# Mutating a nanobody against a DUF4170 domain-containing protein

The target was a DUF4170 domain-containing protein from Acetobacteraceae.

Target sequence: MNDPLASREIWVVWGGIFRDTSFTDLEAGTEELHGPFHSLADAEKVWLERMRRMVDIASHRLFVLRAVPAAGNTP

Starting nanobody, numbered sequentially along the chain: QVQLQESGGGLVQPGGSLRLSCAASGSISSISIMGWYRQAPGKQRELVAAILSDGSTLYADSVKGRFTISRDNAKNTVYLQMNSLKPEDTAVYYCTAVDTRRGLRYWGQGTQVTVSS

Modelled complex:
Amino acid sequence: MNDPLASREIWVVWGGIFRDTSFTDLEAGTEELHGPFHSLADAEKVWLERMRRMVDIASHRLFVLRAVPAAGNTP
Amino acid sequence: QVQLQESGGGLVQPGGSLRLSCAASGSISSISIMGWYRQAPGKQRELVAAILSDGSTLYADSVKGRFTISRDNAKNTVYLQMNSLKPEDTAVYYCTAVDTRRGLRYWGQGTQVTVSS
Repeated sequence: MNDPLASREIWVVWGGIFRDTSFTDLEAGTEELHGPFHSLADAEKVWLERMRRMVDIASHRLFVLRAVPAAGNTP
Repeated sequence: QVQLQESGGGLVQPGGSLRLSCAASGSISSISIMGWYRQAPGKQRELVAAILSDGSTLYADSVKGRFTISRDNAKNTVYLQMNSLKPEDTAVYYCTAVDTRRGLRYWGQGTQVTVSS
């Protein structure tokens, strides 16, 4: 593997307020994206800072996600 | 599922100390953050302390210097040492564990801490 980007960790924090607790439709204007981060711990720190003020909002959900290059055949 | 069992709450005089414990069991391999929140009557639940997957710690400003979070990885247990307790620390303290990749949060049932003379 000679792709230098394959070895770089890229993490994001993504989510927002969803229309219900099925977490399929975001409420307009509430989507947030933070990053990129290059370690899991950096993404976790941001996740925690964002969630500390919204812990009691059941429809609010944030995810720590690792980004990878598109694979072409991956659904 | 993850199960969280808190212990160590109780009644203490101002200036006193308590140590809270939270043992995690079940499907714990996916848990990335553990920590403590508290909720006083009529107030929103607030973060008190957290320990991240790399072992780093975060504290609310109101408890910094008085409270210490730590983890025993062999026992899958997180501790909150609470020193110099004040009446304002009176709350139900909740252990939490988080799988940030799946957006799943687990809560304990809570343990009452009461600081009163």

None of these binders was made or assayed, so every structure and binding effect described here is a computed prediction.

1. In comparison to the parent sequence, the binder carrying D54G/R101A/R102Q showed a predicted loss of affinity. The mutations removed an acidic side chain from CDR2 and two basic ones from CDR3. Neither the parent nor the variant could be placed reliably on the target, so no contact explained the loss. The mutations were discarded.

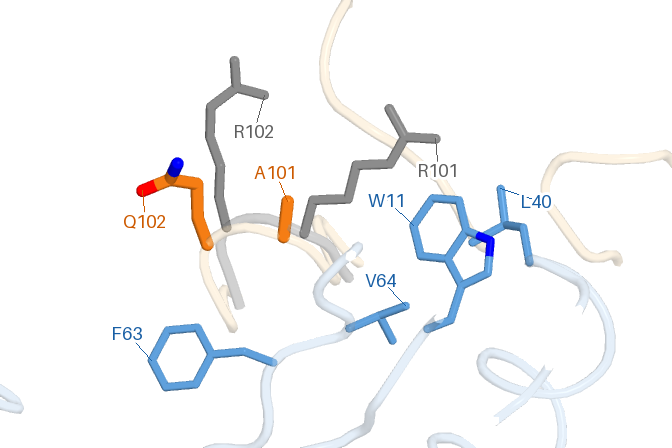
Binder mutations R101A/R102Q with target W11, L40, F63 and V64, showing old side chains in gray, new ones in orange and target residues in blue. The close-ups each come from a single predicted structure, whose polar contacts are dashed; only those that persist from model to model count as bonds in the text.

2. S53H/L58W/T100N yielded a binder expected to grip the target less firmly than the parent did. Two aromatic rings entered CDR2, and an amide replaced a threonine in CDR3. The binding mode remained uncertain, and the loss could not be assigned to any one mutation. The parent was retained.

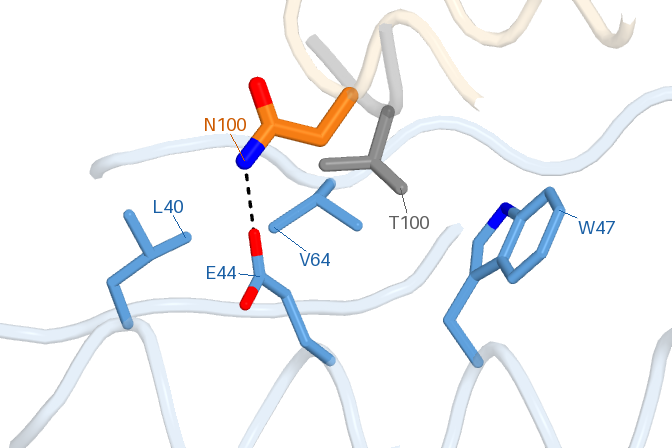
Binder mutation T100N with target L40, E44, W47 and V64.

3. S53T/R102F/L104I left predicted binding about the same. This variant did adopt a defined position: binder T53, in CDR2, rested against target L40 and hydrogen-bonded to target E44, including through the backbone. Threonine offers both a methyl group and a hydroxyl, which suits such a mixed surface. In CDR3, F102 only grazed target R61 and F63, and I104 grazed R61. The mutations were not kept.

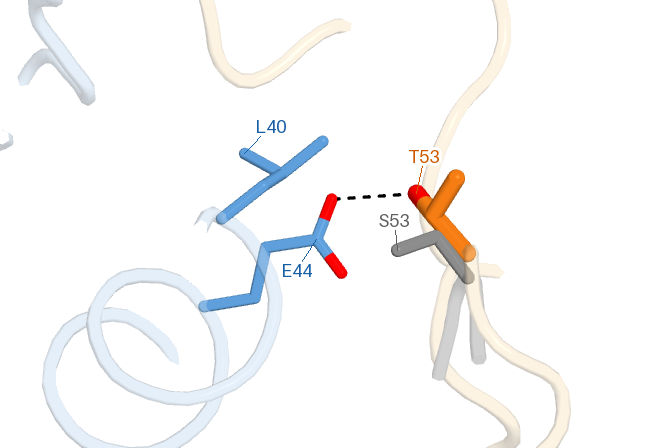
Binder mutation S53T with target L40 and E44.

4. S53I alone kept modelled affinity essentially unchanged. Isoleucine lacks the hydroxyl that serine and threonine can offer to a carboxylate, and binder I53 made no persistent contact with the target. Position 53 remained serine.

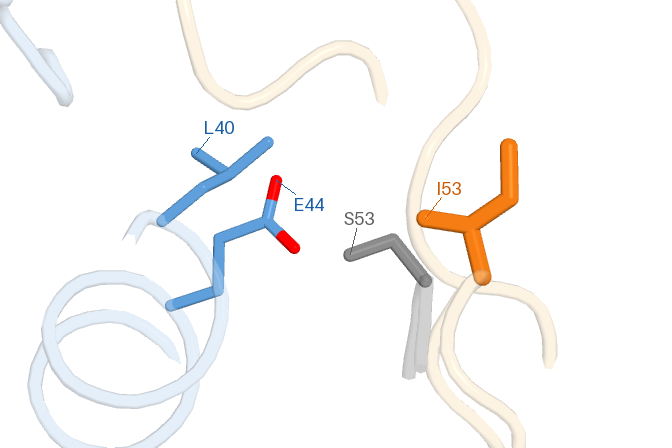
Binder mutation S53I with target L40 and E44.

5. With S32M/A50N/T100H, recognition of the target was predicted to deteriorate. Each CDR received a larger side chain, but neither sequence gave a dependable complex in which to judge the fit. All three mutations were dropped.

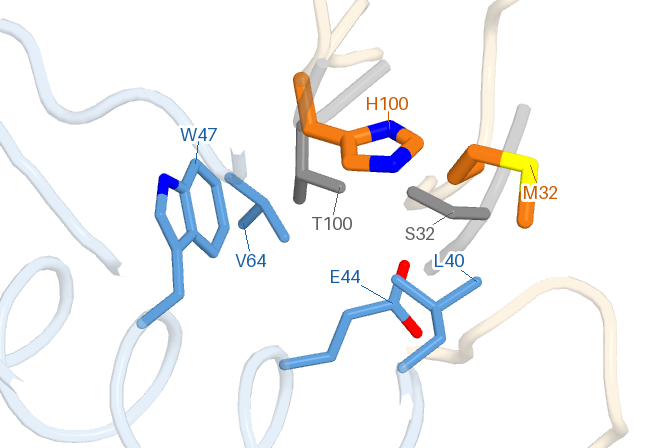
Binder mutations T100H/S32M with target L40, E44, W47 and V64.

6. According to the model, G103D likely had little effect on binding. Aspartate added a negative charge just after binder R101 and R102 and would restrict a flexible point in CDR3. No trustworthy contacts emerged, and the glycine was retained.

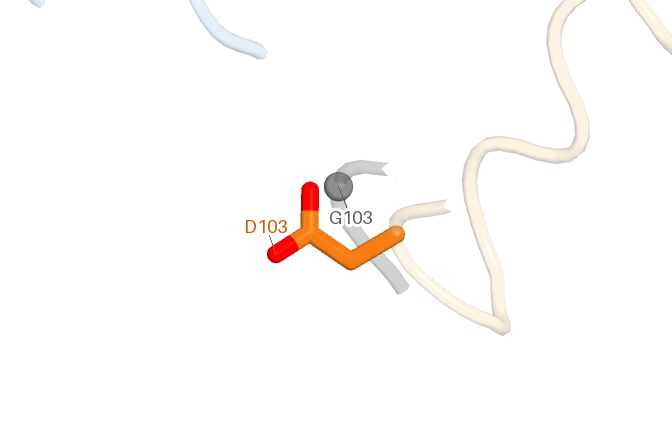
Binder mutation G103D, with the old binder laid onto the new pose and no target residue near enough to draw.

7. The binder carrying G103K showed lower predicted affinity than the parent. Because aspartate had been tolerated here, the loss of glycine alone seemed an insufficient reason. Lysine's length, or another positive charge in an arginine-rich loop, may have mattered, although there was no reliable complex to confirm this. The mutation was rejected.

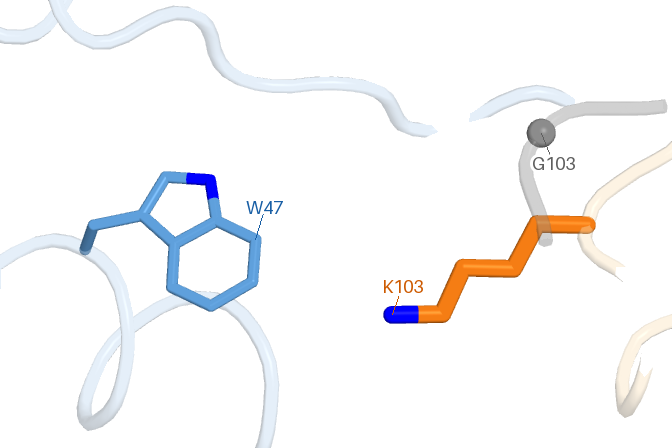
Binder mutation G103K with target W47, the old binder laid onto the new pose.

8. S29I/S32D/I33L yielded a binder computed to hold the target less firmly. Within CDR1, two serines gave way to a hydrophobic and an acidic residue, while leucine moved the branch point of side chain 33. The placement stayed unresolved, leaving the cause unknown, and the parent was kept.

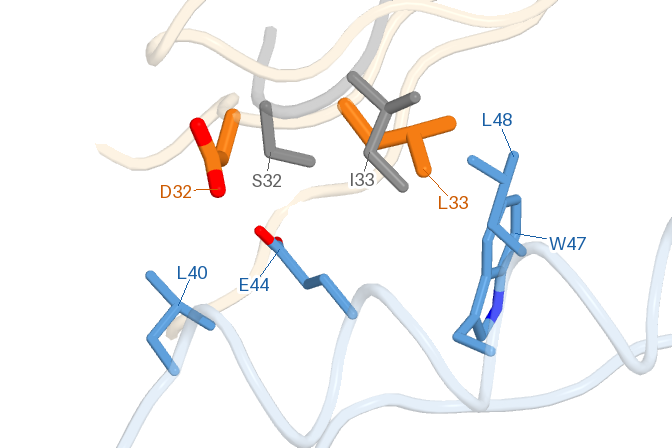
Binder mutations I33L/S32D with target L40, E44, W47 and L48.

9. T100N weakened predicted binding. This isolated one mutation from variant 2 and showed that it was unfavorable by itself. No contacts could be assigned, but asparagine is more polar than threonine and lacks its β-branch, so this CDR3 position may have preferred a compact, partly nonpolar side chain. Threonine was retained.

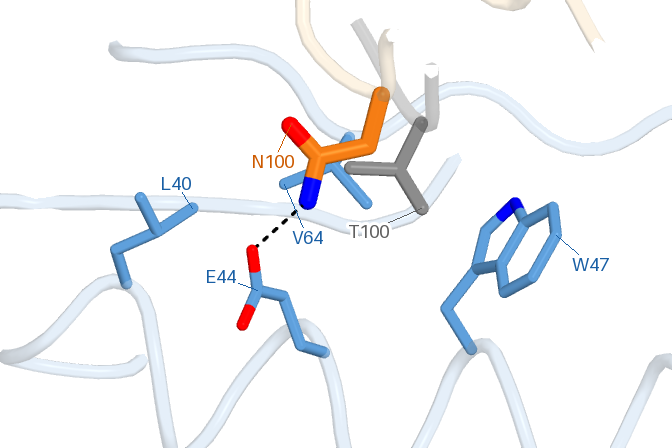
Binder mutation T100N with target L40, E44, W47 and V64.

10. D54I lowered the expected affinity. Aspartate often supports tight turns, which isoleucine accommodates poorly, so the mutation may have disturbed CDR2. With neither binder convincingly docked, this remained conjecture. The mutation was not adopted.

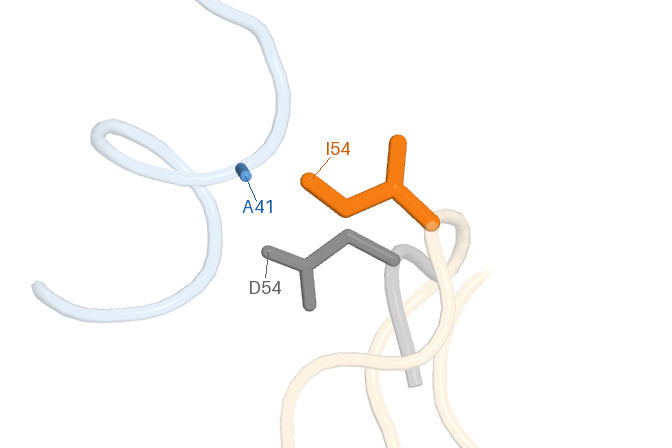
Binder mutation D54I with target A41.

11. With L58E, recognition of the target was predicted to improve greatly. The binder now settled into a defined position, with E58 of CDR2 lying against L48 on the target's helix. Glutamate's methylene groups can cover a leucine while its carboxylate stays hydrated. Nearby target K45 might have favored the negative charge, but no salt bridge was identified, and the packing alone did not explain so large a gain. This variant became the parent sequence.

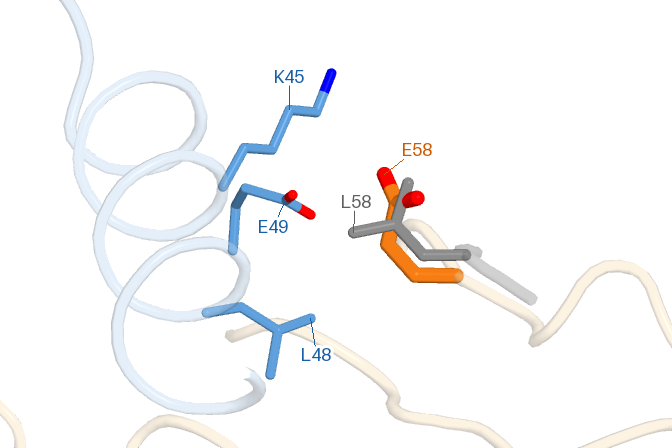
Binder mutation L58E with target K45, L48 and E49.

12. T100V likely had no appreciable effect on binding, according to the model. Binder T100 had packed against target W47 and V64 and formed a main-chain hydrogen bond with V64, which lies in a strand. Valine, similar in shape, preserved all these interactions, suggesting that the threonine hydroxyl was dispensable. The parent was unchanged.

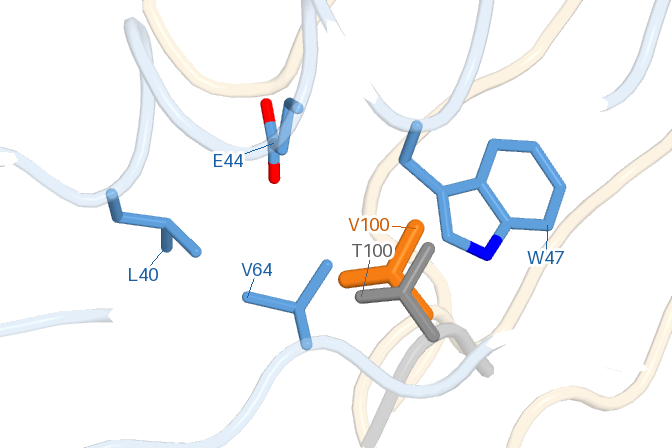
Binder mutation T100V with target L40, E44, W47 and V64.

13. Relative to the parent, the binder carrying I33S showed a large loss of predicted affinity. I33, in CDR1, had nestled against target E44 and W47, and with serine the complex was no longer well defined. A small polar residue probably could not replace isoleucine's hydrophobic cover over the tryptophan ring. Isoleucine was kept.

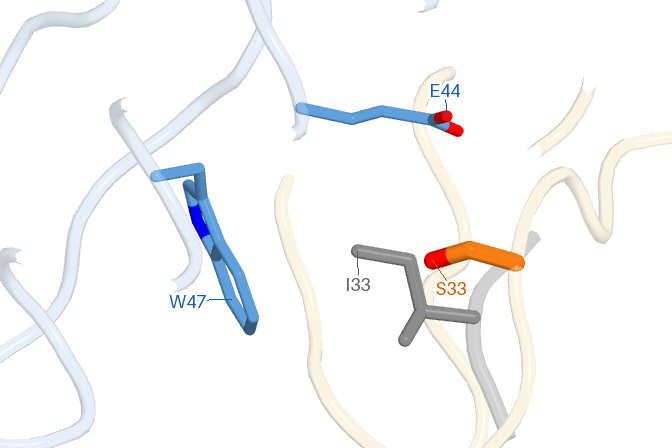
Binder mutation I33S with target E44 and W47.

14. D54N/E58K/L104Y yielded a binder expected to grip the target far less firmly. In the parent, D54 had met target A41, E58 had lain against target L48, and L104 had only brushed target R61. The variant had no reliable placement. Reversing the charge at binder position 58, near target K45, was a plausible cause, but the mutations were not separated here. All were discarded.

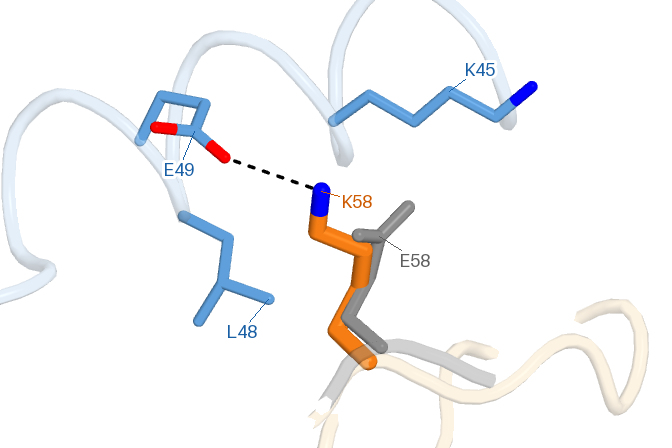
Binder mutation E58K with target K45, L48 and E49.

15. V98S greatly strengthened predicted binding. Both valine and serine at this CDR3 position touched target W47, while binder D54 lost its contact with target A41. These contacts did not account for the gain. The smaller side chain may have relieved crowding beside the tryptophan or allowed the loop to settle differently. This variant became the parent sequence.

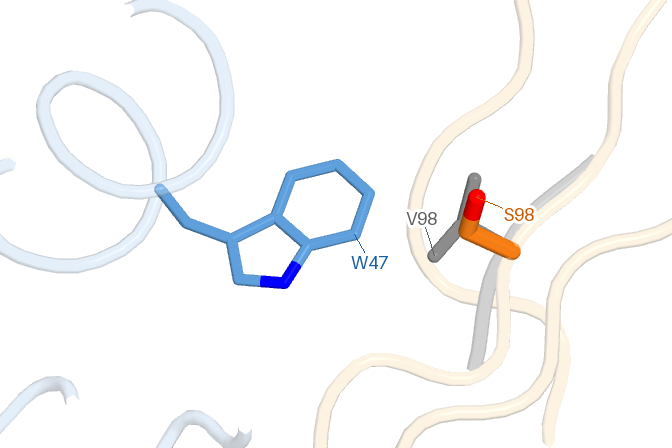
Binder mutation V98S with target W47.

16. S32N/T100V/R101F raised modelled affinity. Binder R101 had packed only against target W11, whereas F101 reached W11, L40 and V64, a nonpolar patch well suited to an aromatic ring. V100 preserved threonine's contacts, and N32, like the serine before it, scarcely touched target E44. Elsewhere, binder D54 regained target A41, and binder R105 formed a hydrogen bond to the backbone of target M51. R101F was the likeliest contributor, since T100V had been neutral earlier, but it was never tested alone. All three mutations entered the parent sequence.

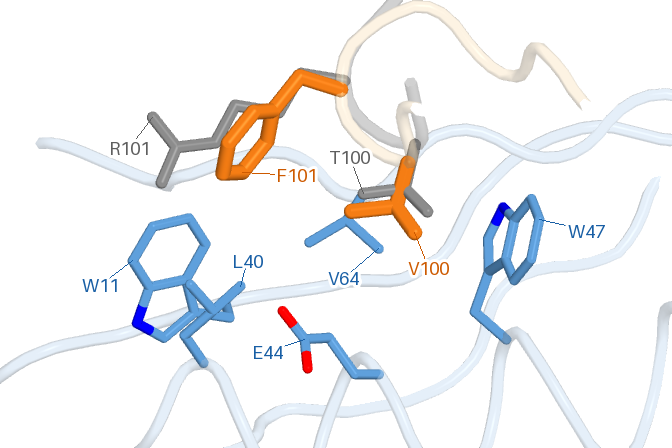
Binder mutations T100V/R101F with target W11, L40, E44, W47 and V64.

17. With D54N, recognition of the target was predicted to continue much as before. Binder D54 had packed against target A41, and the similarly sized asparagine made only a glancing contact. Neither the charge nor close contact with A41 appeared essential. Aspartate was retained.

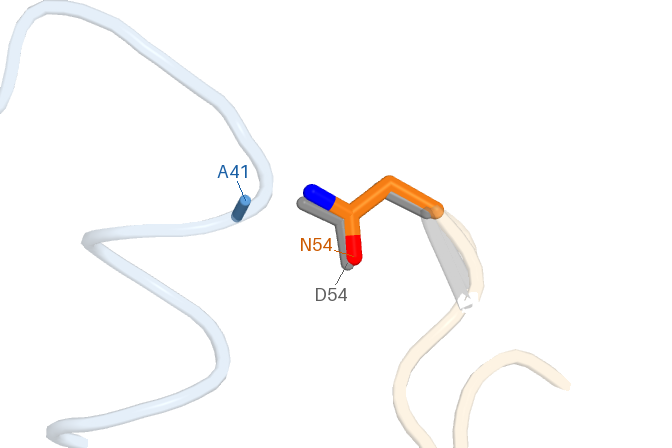
Binder mutation D54N with target A41.

18. According to the model, I33P/G103K/R105Y likely diminished binding severely. Binder P33 still touched target W47 but lost isoleucine's contact with E44. K103 kept the backbone hydrogen bond to target R61 and added packing against F63. Y105 lay against target W47 and M51 but lacked arginine's hydrogen bond to the M51 backbone. In addition, binder V100 lost its main-chain bond to target V64, and F101 lost its contact with that residue. The new packing apparently could not offset a displaced CDR3, although no single mutation could be blamed. The variant was rejected.

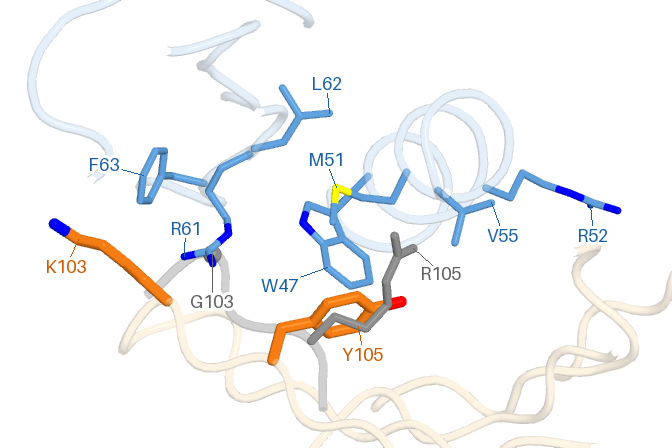
Binder mutations R105Y/G103K with target W47, M51, R61 and F63.

The best design was variant 16, which carried S32N/L58E/V98S/T100V/R101F. It was predicted to bind far better than the starting nanobody, with a confidently modelled interface.

Final sequence: QVQLQESGGGLVQPGGSLRLSCAASGSISSINIMGWYRQAPGKQRELVAAILSDGSTEYADSVKGRFTISRDNAKNTVYLQMNSLKPEDTAVYYCTASDVFRGLRYWGQGTQVTVSS

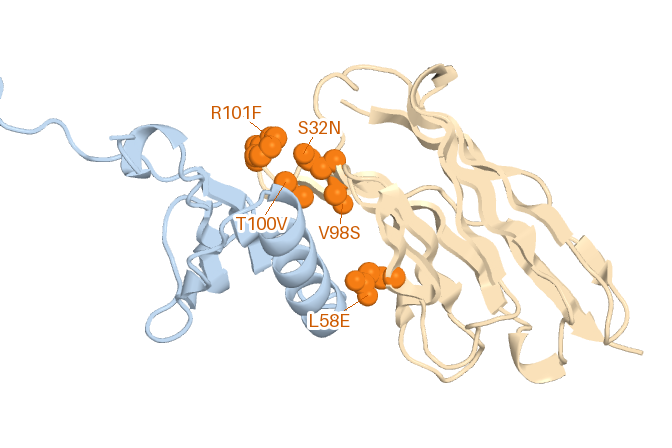
The final complex, with the target in pale blue, the binder in pale orange and side chains that differ from the start as orange spheres.

The predictions favored a binder that covered the target's helix and the neighboring strand residues together. Target W47 was central, contacted by hydrophobic I33, small S98 and β-branched V100 of the binder, where threonine served about equally well. Binder F101 supplied an aromatic ring for target W11, L40 and V64. Backbone hydrogen bonds joined binder V100 to target V64, and binder R102 and G103 to target R61, while R105 bonded to the backbone of target M51.

In CDR2, the predictions strongly favored glutamate over leucine at position 58, beside target L48. Binder S53 hydrogen-bonded to target E44, and position 54 accepted aspartate or asparagine. Binder A50 and L52 packed against target L48 and K45, respectively. The framework also took part, although it was never varied: binder Y37, R45 and W107 met target V55, binder Y37 and L47 met target R52, and L47 also reached target L48.

The single mutations that the predictions disfavored were I33S and, in the starting background, D54I, T100N and G103K. Combinations that reversed the charge at binder position 58 or broke the main-chain pairing with target V64 also fared very poorly, even when, in the latter case, larger side chains added new packing.